Mutations in a nanobody designed against a Fulvivirga IPExxxVDY family protein

The starting design is a 117-residue nanobody that sits with its CDR loops against a helical patch of the target, an IPExxxVDY family protein from Fulvivirga (possibly a single domain of it). Nothing here is measured: the structures are predictions, and every effect on binding comes from a model's assessment of the predicted interface.

Target sequence: MKKTRLIIDHEYEFDLLGVIASVKSYKLAWAINKKLDIRLVKQEDFILEMRNNGKANFINYLFDPETSYFHLFKNKSIEGENTHLVPELNHFDYIVKIDRHSQSFAKEEILKELKEVPWIEYIAAIEVEKLKSKDNFLT

Starting nanobody sequence: QVQLVESGGGLVQSGDSLRLSCTASGRAVSLLDVGWYRQAPGKRRELVADIAIDDDIVYADSVKGRFTISRDNTKDTVYLQMNSLKPEDTAVYYCNAFDATLQEEYWGKGTQVTVSS

A model of the two together, with the target as the first chain:
């Protein structure tokens, strides 16, 4: 007789920060790079495939050293379907996604450091487990 | 090499207007994102308005409808027209420029704006 267990298909091994900042994405990426001494580099757009076979494109910056990753995404789509990467938190202009394995203490430090950036009007941690849209960030 | 010189600050009364100017040298202002920031005593420096090289403009919520940023490329100058000034607008106002090609940021020395009630 088999035991039945709920098995979560994915573990969400990342943290998310929401950012309110009115400046262009390249200015925000530069400021984050300078403040944190990292190298966010613009990538091809992040593409979200919708249920209706529609697509939405989002500005995407990546810092991917050998041991961790760090993404900056614009929350509002720039092409395709008019939507947000995190629609339930559409007041954030940008989303930062960070590899959790490299940062058990880093999340709080990153938040503290980025609060000092003049172009960042507001920044807060997002509770990933409570997001309806959390699967948008699974590769 | 890029220098930003602010002017136009001063002491005014609540409800008055002021126009700040930021003149750039060493780089054409058409190649720069230019913004105005302000810092009141005991507070962090905050964005007031920014005009990008493509003329896309953003404002802080606290100044929308009262302040207007504009650029004159022939004079290498960015203006901040400040109308309906309030005592809470009192701060040092700084010009900021960002050169995305060179990946460099520049700050002016600031100009004091004081609004009496």
């Amino acid at each position: 007789m088999k035991k039945t267990r709920l098995i979560i298909d994915h573990e969400y091994e990342f943290d998310l920060l929401g950012v309110i900042a009115s400046v262009k994405s390249y200015k925000l990426a530069w400021a984050i790079n300078k403040k944190l001494d990292i190298r966010l580099v613009k990538q091809e757009d992040f593409i979200l495939e919708m249920r209706n076979n529609g697509k939405a494109n989002f500005i995407n910056y990546l810092f991917d050293p050998e041991t961790s990753y760090f993404h900056l995404f614009k929350n509002k789509s720039i092409e395709g379907e008019n939507t947000h990467l995190v629609p339930e938190l559409n007041h954030f202009d940008y989303i930062v996604k960070i590899d959790r394995h490299s940062q058990s203490f880093a999340k709080e430090e990153i938040l503290k450091e980025l609060k000092e950036v003049p172009w960042i009007e507001y920044i807060a941690a997002i509770e990933v487990e409570k997001l309806k849209s959390k699967d948008n960030f699974l590769t | 090499q890029v220098q930003l010189v602010e002017s136009g600050g001063g002491l005014v009364q609540s409800g008055d207007s002021l126009r700040l100017s930021c003149t750039a040298s060493g780089r054409a202002v058409s190649l720069l994102d230019v913004g105005w920031y302000r810092q009141a005593p005991g507070k962090r420096r905050e964005l007031v308005a920014d005009i990008a090289i493509d003329d896309d403009i953003v404002y802080a919520d606290s100044v929308k409808g009262r302040f207007t940023i504009s650029r004159d490329n022939t004079k290498d100058t960015v203006y901040l027209q400040m109308n309906s000034l309030k005592p809470e607008d009192t701060a040092v106002y700084y010009c900021n420029a960002f050169d995305a090609t060179l990946q460099e940021e520049y700050w002016g020395k600031g100009t004091q704006v004081t609004v009496s009630s």

Residues are numbered sequentially along each chain, without an antibody numbering scheme. The target helix presents Y26, K27 and W30, with K24 in the loop just before it. The nanobody's CDR2 meets the two lysines with aspartates, while D33 in CDR1 hydrogen-bonds to target Y26. In CDR3, F98, A100, Q103 and E105 cover the helix's aromatic rings. The framework also takes part, with Y37 against target P118 and W119, and R44 hydrogen-bonding to the nearby target backbone. This design is the first baseline. Each variant is made from the current baseline and compared with it, and all mutations are in the nanobody.

The first variant is D54W/F98Y. D54 forms a salt bridge with target K24, and F98 lies against target Y26, K27, W30 and W119. The pair is expected to hurt binding badly, and the model can no longer place the nanobody with confidence. Tryptophan removes a charge partner for the lysine, while tyrosine brings a hydroxyl into a largely nonpolar contact. Either could be responsible.

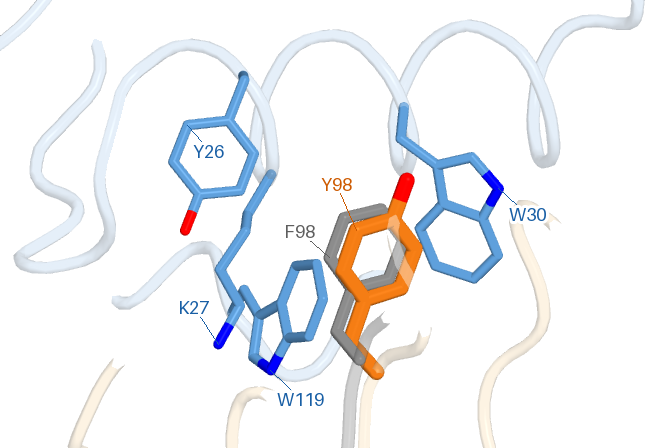
F98Y is shown with target Y26, K27, W30 and W119, with the old side chain in gray, the new one in orange and the target's residues in blue. In every panel, a dashed line is a polar contact in that particular model; the description keeps to bonds found in a majority of the models.

D33E lengthens the CDR1 aspartate that hydrogen-bonds to target Y26 and rests against Y26 and K27. Computed binding goes down sharply. The charge is unchanged and only one methylene is added, and with no reliable pose to inspect, the contacts offer no explanation.

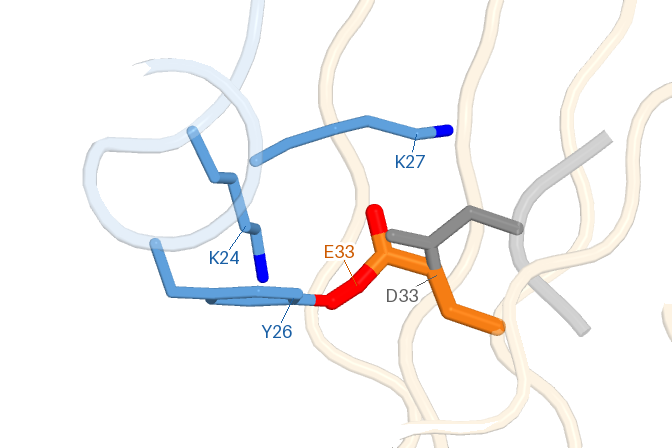
D33E is shown with target K24, Y26 and K27.

D54W/D56Q replaces both of the CDR2 aspartates that form salt bridges with target K24. This variant is predicted to bind much worse, and its position on the target is uncertain. Neither new side chain is negatively charged, so lost pairing with the lysine is a plausible cause, although the bulk of tryptophan may also matter.

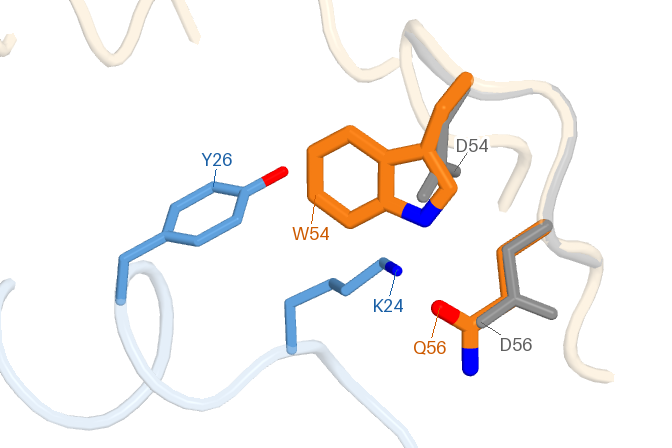
D54W/D56Q is laid onto the earlier design's pose, beside target K24 and Y26.

F98I puts a β-branched side chain in place of the ring that touches target Y26, K27, W30 and W119. The result is a large drop in computed binding, with no dependable docking arrangement. Isoleucine is still hydrophobic, so shape may be the problem: a branch next to the backbone could fit poorly against this part of the helix.

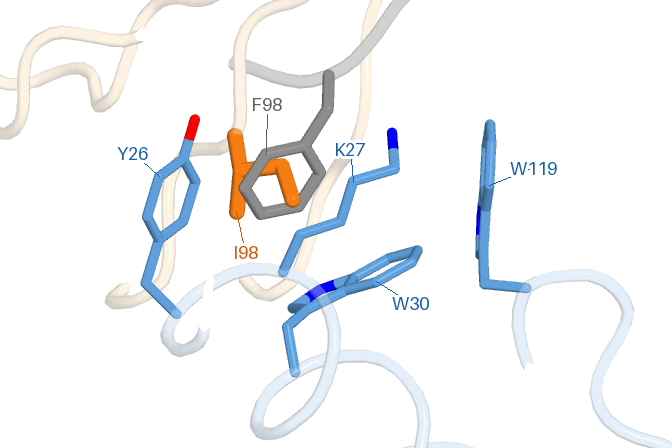
F98I is shown with target Y26, K27, W30 and W119.

In D50G/D56P, the residues replaced are the salt-bridge partners of target K27 and K24, respectively. Together the mutations are expected to hurt greatly, and the model does not settle on a complex. Two negative charges are lost, and glycine and proline may also disturb the CDR2 backbone, one by loosening it and the other by constraining it.

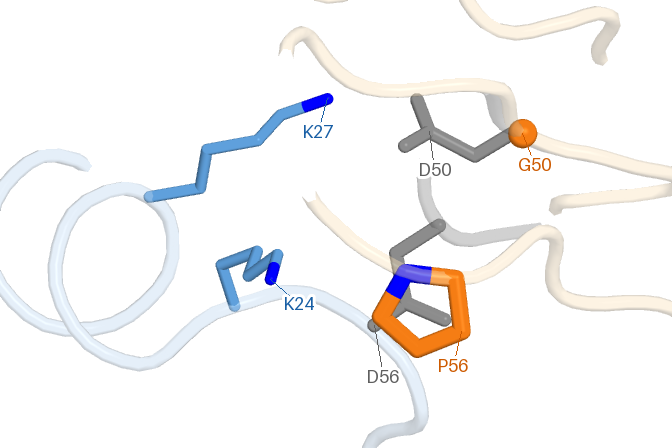
D50G/D56P is laid onto the earlier design's pose, beside target K24 and K27.

E105R reverses the charge of a CDR3 residue that leans on target W30. The variant is predicted to bind far worse and has no trustworthy pose. Arginine can often stack on tryptophan, but this face of the target is rich in lysine, including K34 nearby, and may repel an added positive charge.

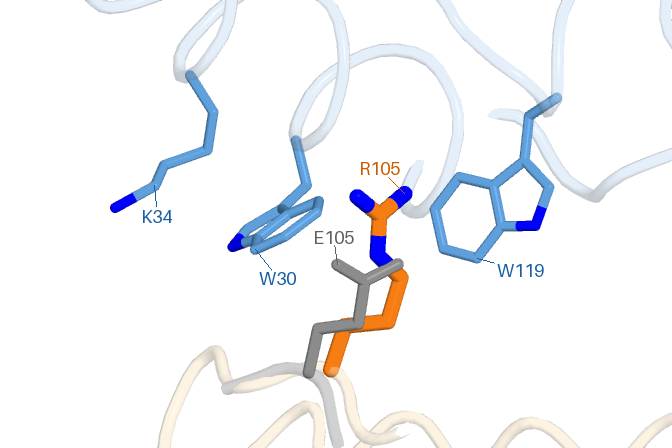
E105R is shown with target W30, K34 and W119.

E105K places lysine at the same position, again replacing the glutamate that touches target W30. Computed binding falls steeply, and the placement is again unreliable. Two differently shaped cations give the same result, which suggests that charge is the cause.

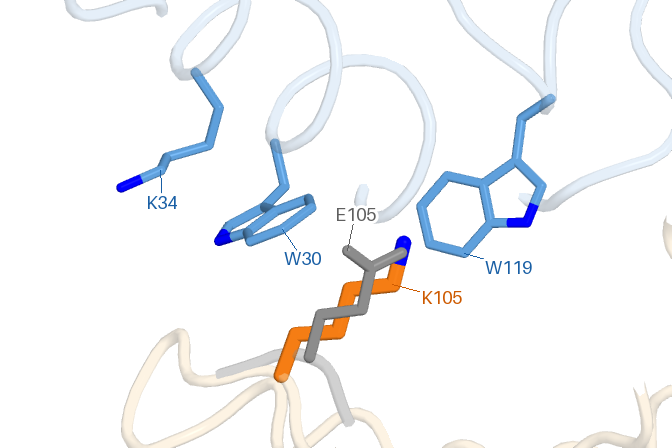
E105K is shown with target W30, K34 and W119.

V58T exchanges a methyl group for a hydroxyl on the CDR2 valine that contacts target S22. This is expected to hurt binding severely, leaving the orientation of the nanobody in doubt. The two side chains are almost the same size, and the single contact with serine does not account for so large an effect.

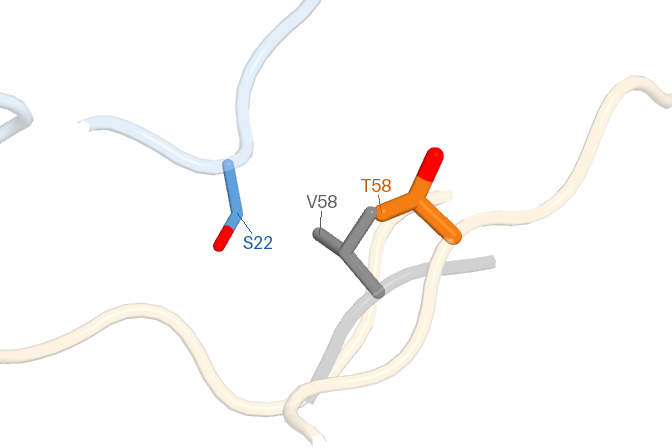
V58T is shown with target S22.

D33E/Q103V combines the longer acid at position 33, where aspartate touches target Y26 and K27, with a change in CDR3, where Q103 lies against target W30 and hydrogen-bonds to it through the backbone. This variant is predicted to bind better and becomes the baseline. The pose shifts. E33 keeps the hydrogen bond to Y26 and adds a salt bridge with K27, while V103 nestles against target A29, W30 and Y61. Nanobody A100 gains a backbone hydrogen bond to target Y61, and nanobody T101 forms a backbone-to-backbone hydrogen bond with target K42. Framework Y37 loses its contacts with target P118 and W119.

A compact nonpolar side chain appears to suit the surface around A29, and the shift may be what lets glutamate pair with K27. D33E alone lowers computed binding, so the gain depends on Q103V, though whether valine would be enough by itself is untested.

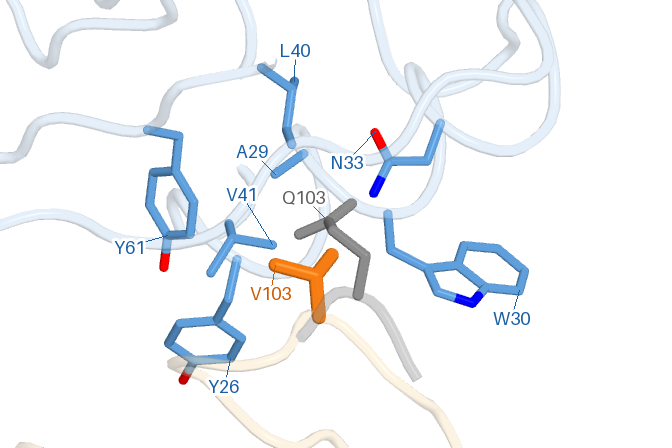
Q103V is shown with the old nanobody laid onto the new pose, among target residues including A29, W30 and Y61.

E33Y/D99T changes the glutamate that now engages target Y26 and K27, along with a CDR3 aspartate that has no steady target contact. Computed binding goes down by a wide margin, and no convincing pose emerges. Tyrosine cannot make the salt bridge with K27, but D99T also removes a negative charge and might alter the loop's shape, so the loss cannot be assigned to one mutation.

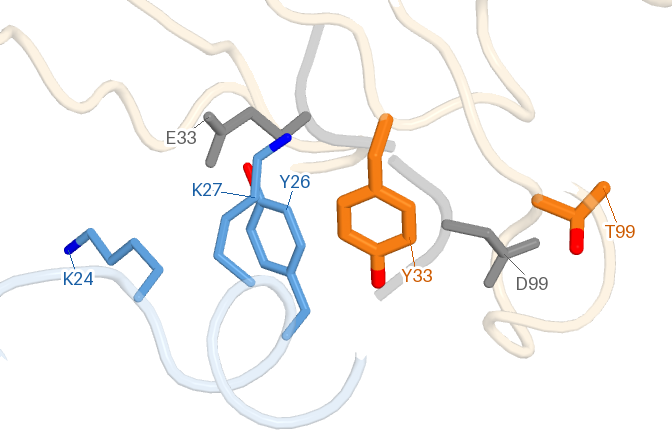
E33Y/D99T is shown with target K24, Y26 and K27.

A52D/A100S replaces two alanines. In the baseline, A52 only grazes target K24 and Y26, while A100 rests on Y26 and makes the backbone hydrogen bond to Y61. The pair is expected to help, and both mutations are carried forward. D52 forms a salt bridge with K24, and S100 keeps the same contacts as alanine. The additional charge pair is the likelier source of the gain, although neither mutation is tested alone.

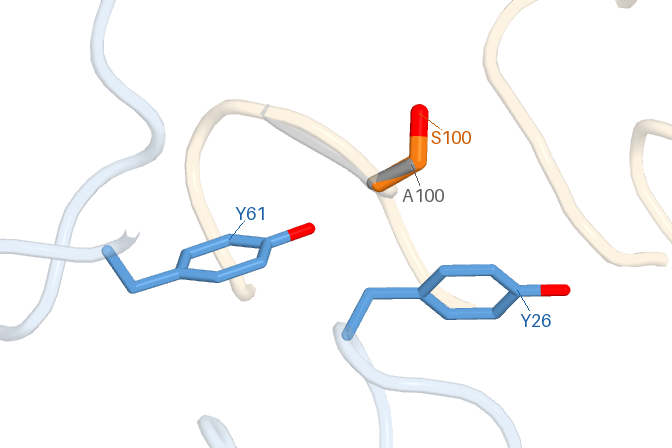
A100S is shown with target Y26 and Y61.

S100D/T101V alters neighboring CDR3 residues. S100 contacts target Y26 and Y61, and T101 touches target K42 and hydrogen-bonds to its backbone. The variant is predicted to bind much worse. Yet the modelled contacts persist: V101 keeps those of threonine, and D100 adds a salt bridge with K42 and another hydrogen bond to Y61. The contacts do not explain the loss. Possible costs include stripping water from the aspartate and removing the threonine hydroxyl.

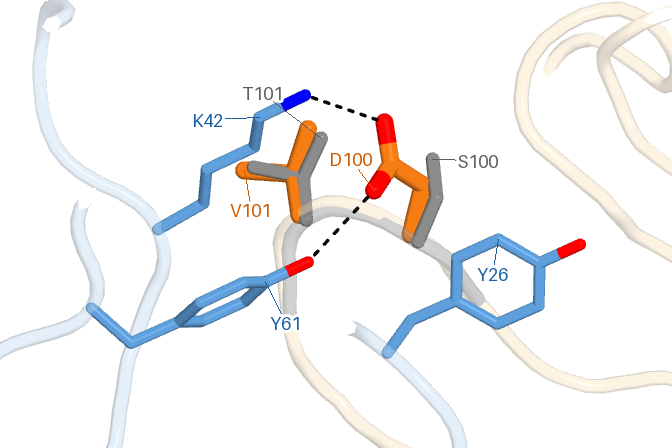
S100D/T101V is shown with target Y26, K42 and Y61.

F98L trims the aromatic residue that, in the current pose, lies against target Y26, K27 and W30. Computed binding goes up, and this variant becomes the baseline. Leucine touches the same three residues, while nanobody E105 loses its contact with W30. The site evidently does not require a ring, and leucine may fit more easily, being smaller than phenylalanine and branching farther from the backbone than isoleucine. However, F98I belongs to the starting design with its different pose, so the comparison is indirect.

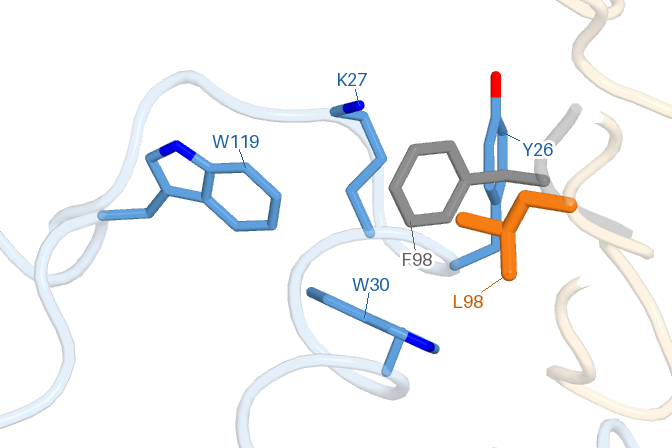
F98L is shown with target Y26, K27 and W30.

I53M substitutes a longer, unbranched side chain for the CDR2 isoleucine that rests against target Y26. The mutation is expected to hurt. Methionine still touches Y26, so no lost contact explains the result. The more rigid isoleucine may simply match the ring better or hold the loop steadier.

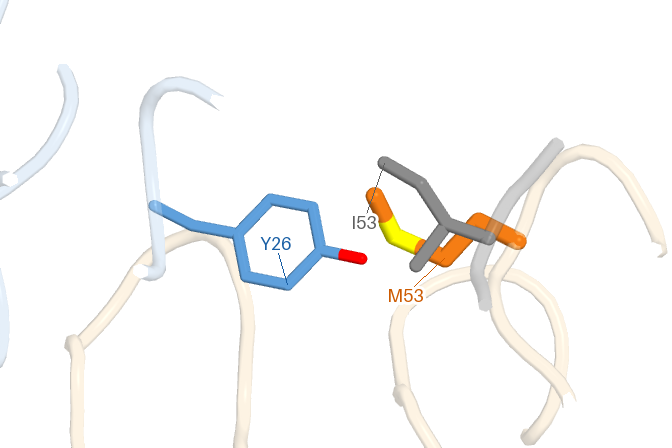
I53M is shown with target Y26.

D52S/I53L changes the aspartate paired with target K24 and the same isoleucine beside target Y26. This variant is predicted to bind worse. S52 makes only glancing contact with K24 and Y26, while L53 stays against Y26 and gains a backbone hydrogen bond to it. Loss of the salt bridge is a likely reason, consistent with the earlier gain from A52D/A100S, but leucine may contribute too.

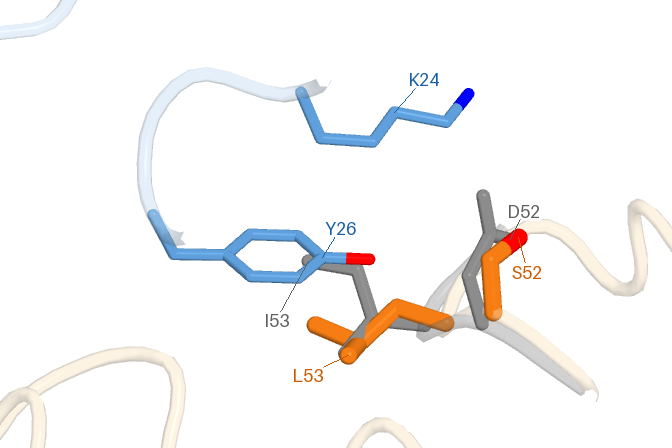
D52S/I53L is shown with target K24 and Y26.

S100D, now on its own, replaces the serine that touches target Y26 and hydrogen-bonds through its backbone to target Y61. Computed binding goes down. Aspartate keeps both contacts and adds a salt bridge with target K42, while nanobody E105 regains its contact with W30. The new pairing may not repay the cost of holding a charge against the Y26 ring. The drop is smaller than for S100D/T101V, which hints at a further cost from T101V, although the baselines differ.

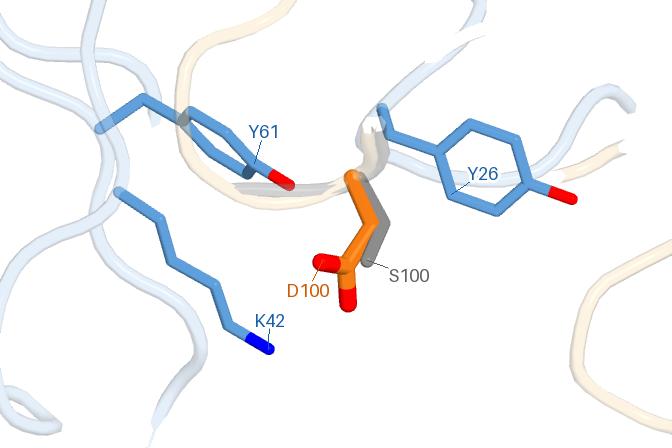
S100D is shown with target Y26, K42 and Y61.

The best design overall is the baseline reached with F98L, carrying D33E/A52D/F98L/A100S/Q103V. It is predicted to bind far better than the starting design, and its interface is modelled with confidence.

Final nanobody sequence: QVQLVESGGGLVQSGDSLRLSCTASGRAVSLLEVGWYRQAPGKRRELVADIDIDDDIVYADSVKGRFTISRDNTKDTVYLQMNSLKPEDTAVYYCNALDSTLVEEYWGKGTQVTVSS

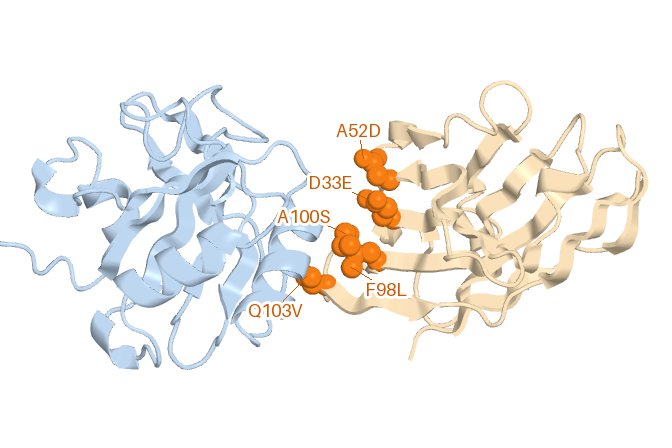
The whole final complex is shown with the target in pale blue, the nanobody in pale orange and the side chains that differ from the start as orange spheres.

For this target, the predictions favor acidic side chains facing the two lysines at the start of the helix. Nanobody D52, D54 and D56 gather around target K24, and E33, when accompanied by V103, pairs with target K27 and hydrogen-bonds to Y26. The rest of the helix favors medium-sized nonpolar residues from the nanobody: isoleucine at 53 against Y26, leucine at 98 across Y26, K27 and W30, and valine at 103 against A29, W30 and the adjacent strand's Y61. A small uncharged residue at nanobody position 100 and threonine at 101 provide backbone hydrogen bonds to target Y61 and K42.

The predictions disfavor removing the CDR2 acids, putting methionine at 53, and putting aspartate at 100 even though it makes a salt bridge. In the starting pose, they also disfavor a positive charge at 105, isoleucine at 98 and threonine at 58.